Fitting a nanobody to a cyclic nucleotide-binding domain

How does a binder hold a surface where greasy side chains lie among charges of both signs? It must cover the nonpolar atoms without stranding a charge or forcing like charges together. That is the problem posed by this cyclic nucleotide-binding domain-containing protein from Pseudomonadota, whose site combines strands with nearby loops and a helix. All structures and binding effects here are computed, and only experiments could confirm them.

The target: MDLSKEGKMNELDAIQASLASFTKRLDEVSNDRFNELRKCSFFDPIPSEWLKPVAEHSQIRTFSAGDRLTEEGDDMDAFYVILFGTATVYYSKKVVGTIRSGECIGEGMFFANENISRSATVIADGQLISAEIRKSGIDMLSGEAKAYMDKALLLALFKKLQGANRKIEELLR

The starting nanobody: QVQLQESGGGLVQAGGSLRLSCAASGSISSVYLMTWYRQAPGKQREWVATMYSEGRKDYASSVEGRFTLSRDNAKNTVYLQMNSLKPEDTAVYYCNLKQDLKSYWGQGTQVTVSS

Structure prediction before any mutation:
Amino acid sequence: MDLSKEGKMNELDAIQASLASFTKRLDEVSNDRFNELRKCSFFDPIPSEWLKPVAEHSQIRTFSAGDRLTEEGDDMDAFYVILFGTATVYYSKKVVGTIRSGECIGEGMFFANENISRSATVIADGQLISAEIRKSGIDMLSGEAKAYMDKALLLALFKKLQGANRKIEELLR
Amino acid sequence: QVQLQESGGGLVQAGGSLRLSCAASGSISSVYLMTWYRQAPGKQREWVATMYSEGRKDYASSVEGRFTLSRDNAKNTVYLQMNSLKPEDTAVYYCNLKQDLKSYWGQGTQVTVSS
């Protein structure tokens, strides 16, 4: 029996087993991101098939009370969806509102070349978890995944507009 | 500098009512948020309701319809009327004020709802 060949065969088997375990761990991390996004109402309009690549191009970020998600004047190169917690929005140091689970921050990233919006200062109220999706990650999505992201954003913006209109009606009464 | 003082907590049976007060003193901006949070033992602090300086009110879904915000601007006081209380409403309730990129906290008031 050639121990040199048997040793190399055993070494190759061990390498292959290690790669298989590493690949399984990567799949589990990707599934965890997908599951977190699937729970969030912002992503409801996106079918699971197209949400998977969105999740693959996102990062889960965690924040503590007082942490700044964005600052006024920052480049608009990332988009955030709140998965858990709340944050407070400021312009010129004045509070303008809050962002809660299922809502988004930095949608101006989609309109940066339009010069129609600018970054706000957004501060976590307490423990907060978000999905961060950078412009480079959006640019890597297929046309269909990108179209569903646009639909989700459009519906979220429409909901914000409807909410603002209802508040105006309440103030005018 | 802002100081907040909560009051109105106590022990109440399920189905009962309590009214919490948050009195603010010091330099209060014309633009602010006044928020109630609560924290049960062993749980994370959770948002309950927010009063905006312009009068807008938002509520957590778990309390909407049962809890009502109001305020007295002359006293710089925000009230949380808590009706139809449930044992799961048991917590320390904290008042918070946000203005000018700063956050101010009261000491908290205990609310205990017995079954």

Numbering runs sequentially along each chain and follows no antibody scheme. Initially, binder Val31 and Leu33 in CDR1, the first binding loop, lie against target Val95. In CDR2, Arg56 meets target Lys167 and Asp58 pairs with target Arg100. In CDR3, Lys98 and Asp100 pair with target Asp125 and Lys94, while Leu101 rests on target Tyr90, Lys93, Thr121 and Ile123. Mutations are always in the binder, and each variant is compared with the reference, the best design so far.

1. Q: What happens with Tyr52Phe in CDR2 plus Asp100Ser, Leu101Tyr and Lys102Pro in CDR3? A: Predicted affinity falls sharply, and no reliable complex emerges. Serine cannot reproduce the salt bridge to target Lys94, and proline restricts the loop's backbone. Either could matter, but four simultaneous mutations leave the cause open.

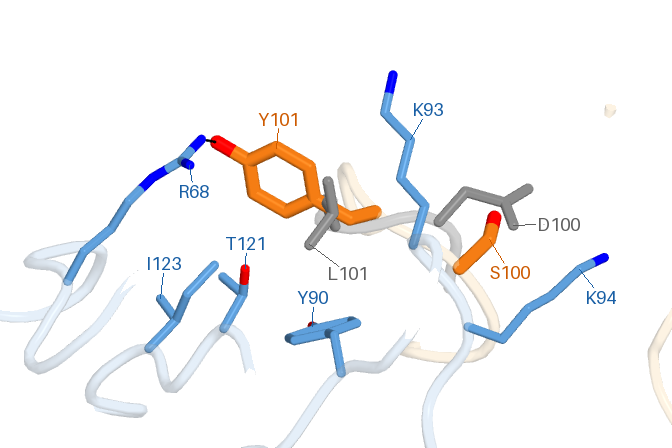
Leu101Tyr and Asp100Ser near target Tyr90, Lys93 and Lys94, with old side chains gray, new ones orange and target residues blue. Dashes in these pictures mark polar contacts in a single prediction; only those that persist from model to model count as bonds in the text.

2. Q: How does the binder respond to Tyr32Val and Leu33Gln in CDR1, together with Tyr52Thr and Leu101Thr? A: Predicted binding is much weaker, with no dependable placement. Both leucines provide nonpolar contact in the reference, Leu33 to target Val95 and Leu101 around target Tyr90. Polar replacements plausibly suit these spots poorly, though the two tyrosines, which only graze the target, also change.

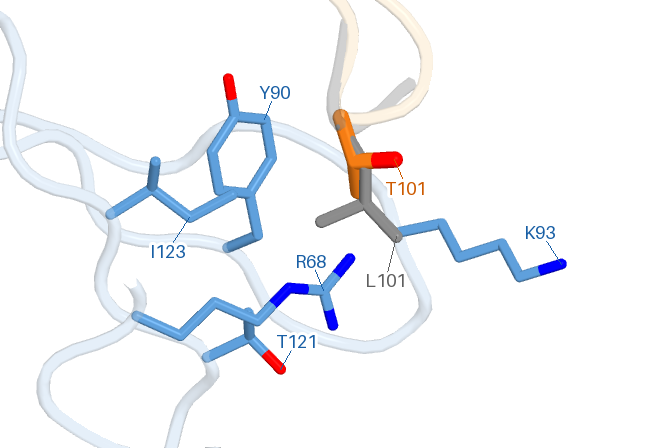
Leu101Thr, overlaid on the reference pose, beside target Tyr90, Thr121 and Ile123.

3. Q: What does Leu101Gly do alone? A: It is predicted to diminish binding greatly, leaving the docking uncertain. Glycine has no side chain to cover target Tyr90, Lys93, Thr121 and Ile123, and it makes the loop more flexible. This single mutation suggests that position 101 is an anchor.

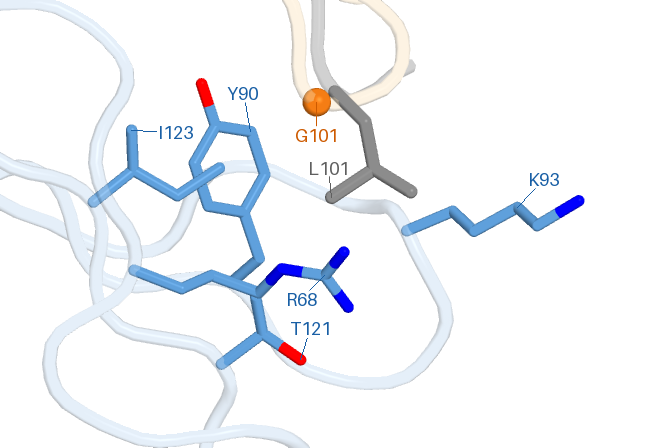
Leu101Gly with target Tyr90, Lys93, Thr121 and Ile123.

4. Q: What follows from Val31Ile, Lys57Leu, Asp58Met and Leu101Val? A: Predicted binding is severely reduced, and no convincing pose appears. Methionine cannot form a salt bridge with target Arg100, and valine has less reach than leucine at 101. Both are plausible costs, inseparable here from the changes at 31 and 57.

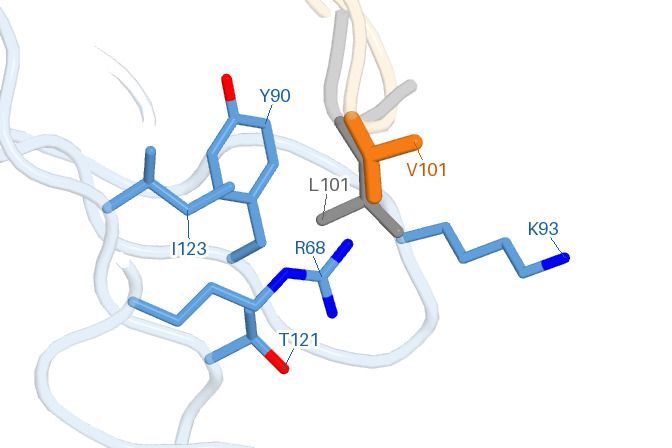
Leu101Val, overlaid on the reference pose, near target Tyr90 and Ile123.

5. Q: How do Glu54Ile and Asp58Glu in CDR2 fare alongside Leu101Gly? A: The combination is expected to hurt badly, again without a trustworthy complex. Glycine at 101 is already enough for such a loss, so we learn little about position 54, near target Leu171, or about lengthening the acid that faces target Arg100.

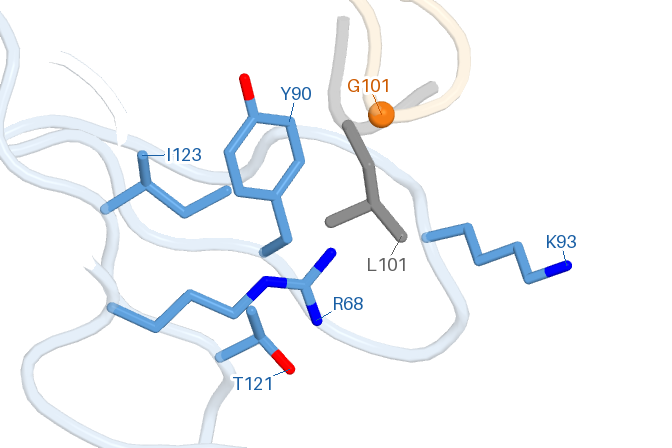
Leu101Gly, overlaid on the reference pose, facing target Tyr90, Lys93 and Ile123.

6. Q: What about Tyr52Phe, Asp58Glu and Leu101Tyr? A: Predicted affinity rises, and this variant becomes the reference. Tyr101 keeps the leucine's packing partners and adds a hydrogen bond to the backbone of target Lys93. Glu58 preserves the salt bridge to target Arg100, and Phe52 settles against target Gly97. Binder Asp100 trades its salt bridge with target Lys94 for a backbone hydrogen bond with Lys93.

No single mutation can claim the gain. Since variant 1 shares Phe52 and Tyr101, its loss probably involves Ser100, Pro102 or the absence of Glu58.

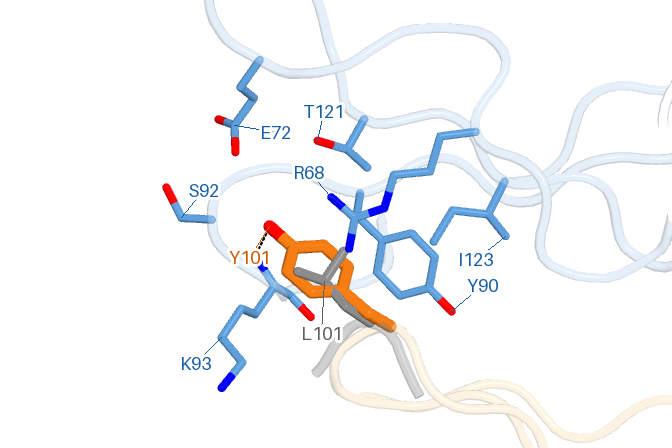
Leu101Tyr among target Glu72, Tyr90, Lys93, Thr121 and Ile123.

7. Q: What is the effect of restoring the hydroxyl with Phe52Tyr? A: Predicted binding is essentially unchanged, so the reference keeps Phe52. Tyrosine still lies on target Gly97 and adds a hydrogen bond to the backbone of target Thr98. That bond may only repay the cost of taking the hydroxyl out of water.

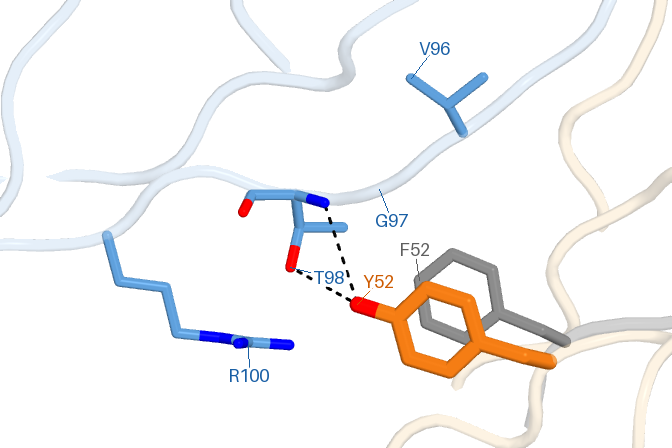
Phe52Tyr beside target Gly97, Thr98 and Arg100.

8. Q: Where do Lys98Arg, Tyr101Asp and Lys102Leu take CDR3? A: Predicted affinity drops steeply, and the binder finds no reliable position. Aspartate puts a short, charged group where a ring covered target Tyr90 and Ile123, a likely penalty. Arginine retains the charge that pairs with target Asp125, but cannot be judged in this company.

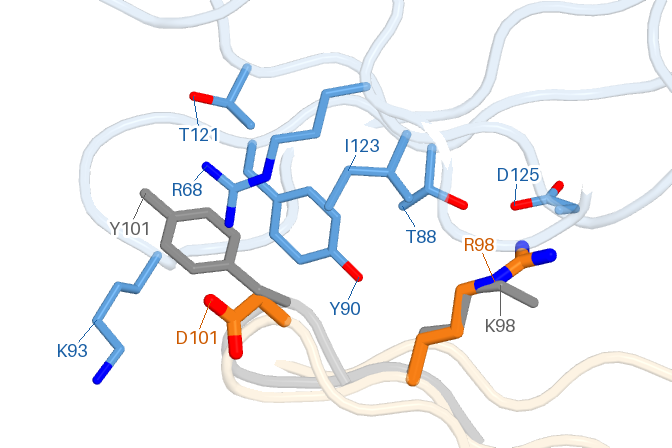
Tyr101Asp and Lys98Arg, overlaid on the reference pose, near target Tyr90, Ile123 and Asp125.

9. Q: What does Tyr101Gln do by itself? A: Binding is predicted to be far weaker, with the pose unresolved. Glutamine can donate hydrogen bonds but lacks a broad nonpolar face. Since leucine supports a complex here, covering the target's Tyr90 patch seems more fundamental than offering a polar tip.

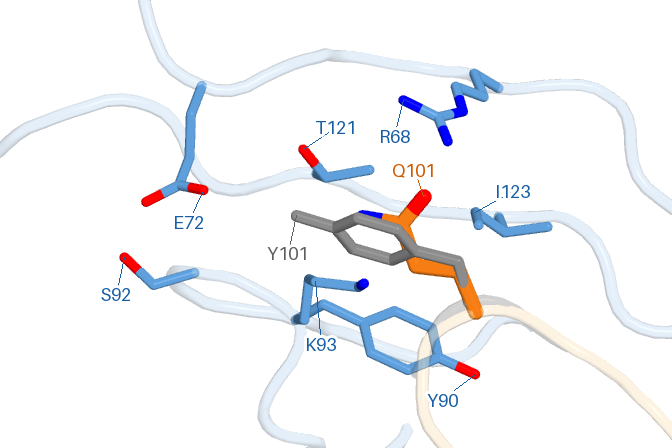
Tyr101Gln with target Tyr90, Lys93, Thr121 and Ile123.

10. Q: How do Leu33Lys, Arg56Lys, Lys57Arg and Tyr101His work together? A: They are predicted to diminish binding heavily, and no credible arrangement results. Lys33 brings charge to the spot facing target Val95, while position 56 stays positive beside target Lys167. Histidine is smaller and more polar than tyrosine, though its share of the loss is unknown.

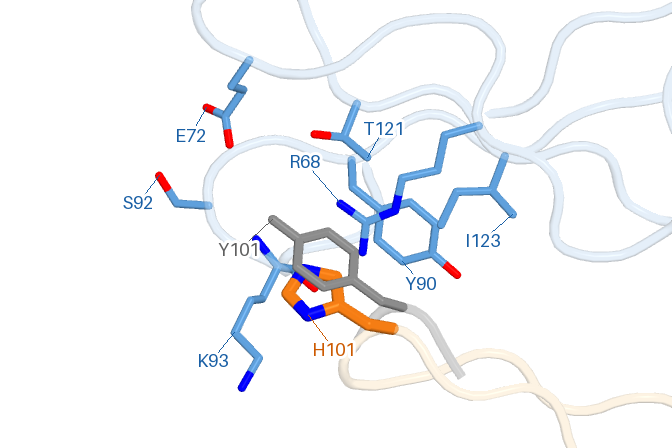
Tyr101His, overlaid on the reference pose, by target Tyr90, Lys93 and Ile123.

11. Q: What if Lys98Glu reverses a charge in CDR3? A: Predicted binding is drastically reduced, without a dependable complex. Binder Lys98 lies against target Thr88 and forms a salt bridge with target Asp125. Glutamate would replace that attraction with repulsion, which probably explains the result.

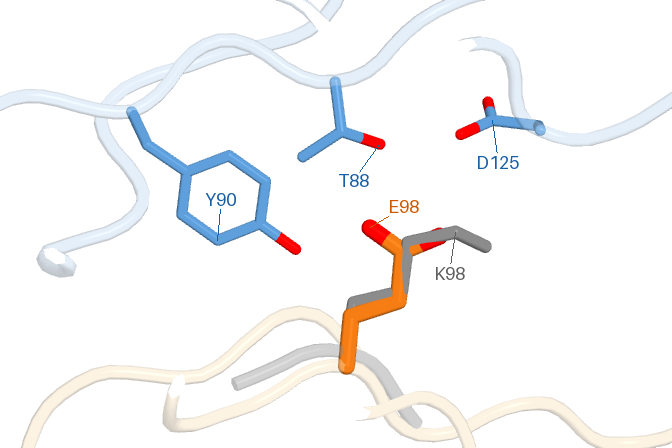
Lys98Glu, overlaid on the reference pose, near target Thr88 and Asp125.

12. Q: What comes of Arg56Tyr in CDR2? A: Predicted binding is stronger, making this the new reference. Arginine holds a positive charge close to target Lys167. Tyrosine keeps that contact without the charge and also lies against target Glu170, while binder Leu33 gains contact with target Gly97. Relieved repulsion and broader packing probably both contribute.

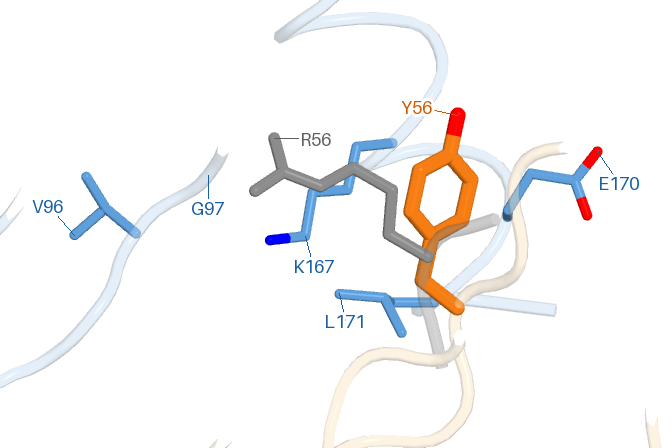
Arg56Tyr beside target Lys167, Glu170 and Leu171.

13. Q: What do Val31Asn, Thr50Val, Phe52Tyr and Asp100Glu do as a set? A: Predicted binding is improved, and all four are carried forward. Asn31 stays against target Lys94 and exchanges packing on target Val95 for a hydrogen bond to its backbone. Tyr52 keeps the ring's contacts with target Gly97 and Lys167, and Val50, like threonine, only brushes target Arg100. Position 100 loses its backbone bond to target Lys93, and Leu33 loses contact with Gly97. The new bond at 31 is an appealing explanation, but it is not isolated.

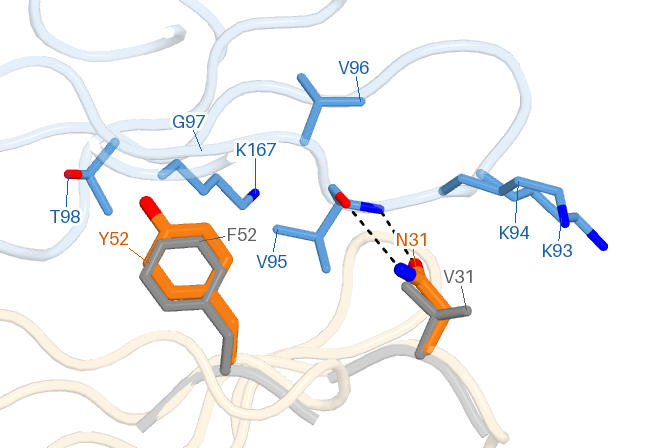
Phe52Tyr and Val31Asn along target Lys94, Val95, Gly97 and Lys167.

14. Q: What is the result of Tyr52Leu, Lys98Glu and Lys102Asn? A: Predicted affinity falls a long way, with no convincing docking. Lys98Glu again sets an acid against target Asp125 and could account for the whole loss. Whether leucine can replace the ring over target Gly97 remains open.

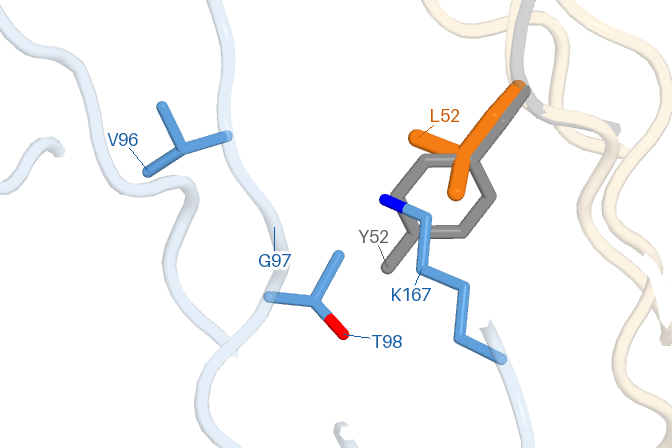
Tyr52Leu, overlaid on the reference pose, near target Gly97 and Lys167.

15. Q: How does Glu54Lys in CDR2 affect things? A: It is expected to hurt considerably. Binder Glu54 rests on target Leu171, whereas lysine makes no lasting contact with the target. Repulsion from Lys167 on the same target helix may contribute, although the contacts do not establish this.

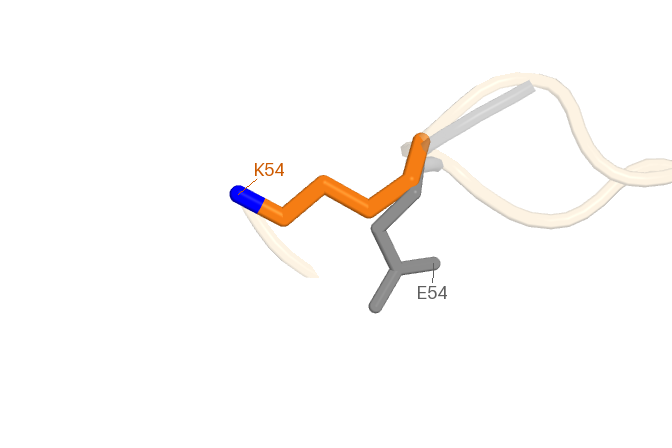
Glu54Lys, with the previous binder overlaid on the new pose and no target residue near enough to draw.

16. Q: What does Asn31Tyr do in CDR1? A: Predicted binding is much weaker. Tyrosine still touches target Lys94 but loses the hydrogen bond to the backbone of target Val95. Elsewhere, binder Tyr37 gains a hydrogen bond to target Asp125, and Glu54 contacts target Lys167 while Tyr52 leaves it. The bulky ring may shift the binder, with the new contacts failing to compensate.

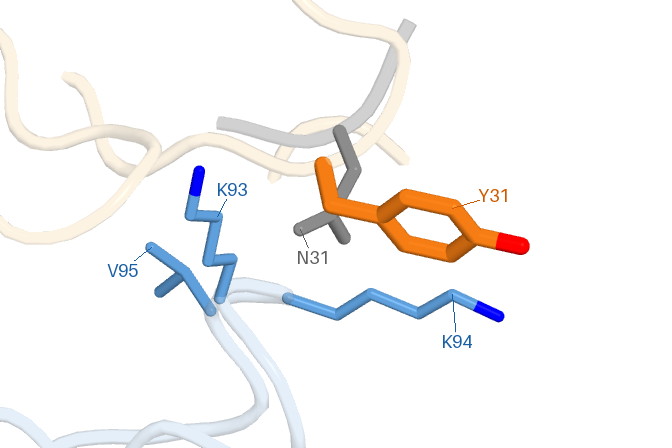
Asn31Tyr beside target Lys93, Lys94 and Val95.

The best design overall is variant 13, with a confidently modelled interface and far stronger predicted binding than the start. It carries Val31Asn, Thr50Val, Arg56Tyr, Asp58Glu, Asp100Glu and Leu101Tyr, with position 52 back to its original tyrosine.

Its sequence: QVQLQESGGGLVQAGGSLRLSCAASGSISSNYLMTWYRQAPGKQREWVAVMYSEGYKEYASSVEGRFTLSRDNAKNTVYLQMNSLKPEDTAVYYCNLKQEYKSYWGQGTQVTVSS

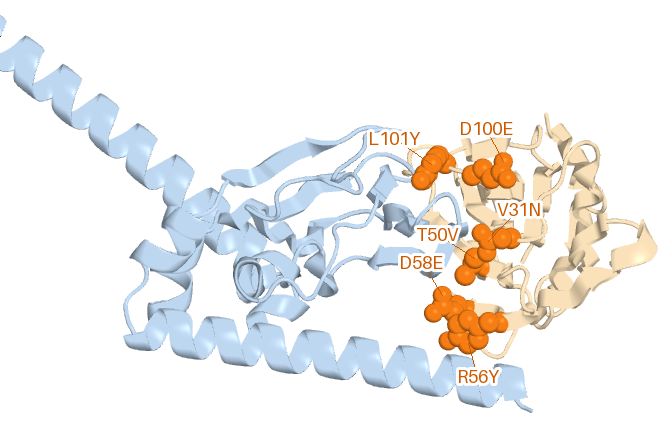
The final complex, with the target pale blue, the binder pale orange and side chains that differ from the start as orange spheres.

What, then, does this target want? The predictions favor a large side chain with a nonpolar face at binder position 101, covering target Tyr90, Lys93, Thr121 and Ile123. Tyrosine fits, and in the final model it also hydrogen-bonds to target Glu72 and the Lys93 backbone. They favor lysine at 98 opposite target Asp125, tyrosine over arginine at 56 beside target Lys167, glutamate over lysine at 54, and a compact residue at 31, where asparagine reaches the target's Val95 backbone.

Either phenylalanine or tyrosine serves at 52. An acid at 58 and framework Trp47, both against target Arg100, and Leu33 on target Val95 persist in every reference, though their necessity is never tested alone. The clearest things to avoid are glycine or glutamine at 101, charge reversal at 98 or 54, and a bulky ring at 31.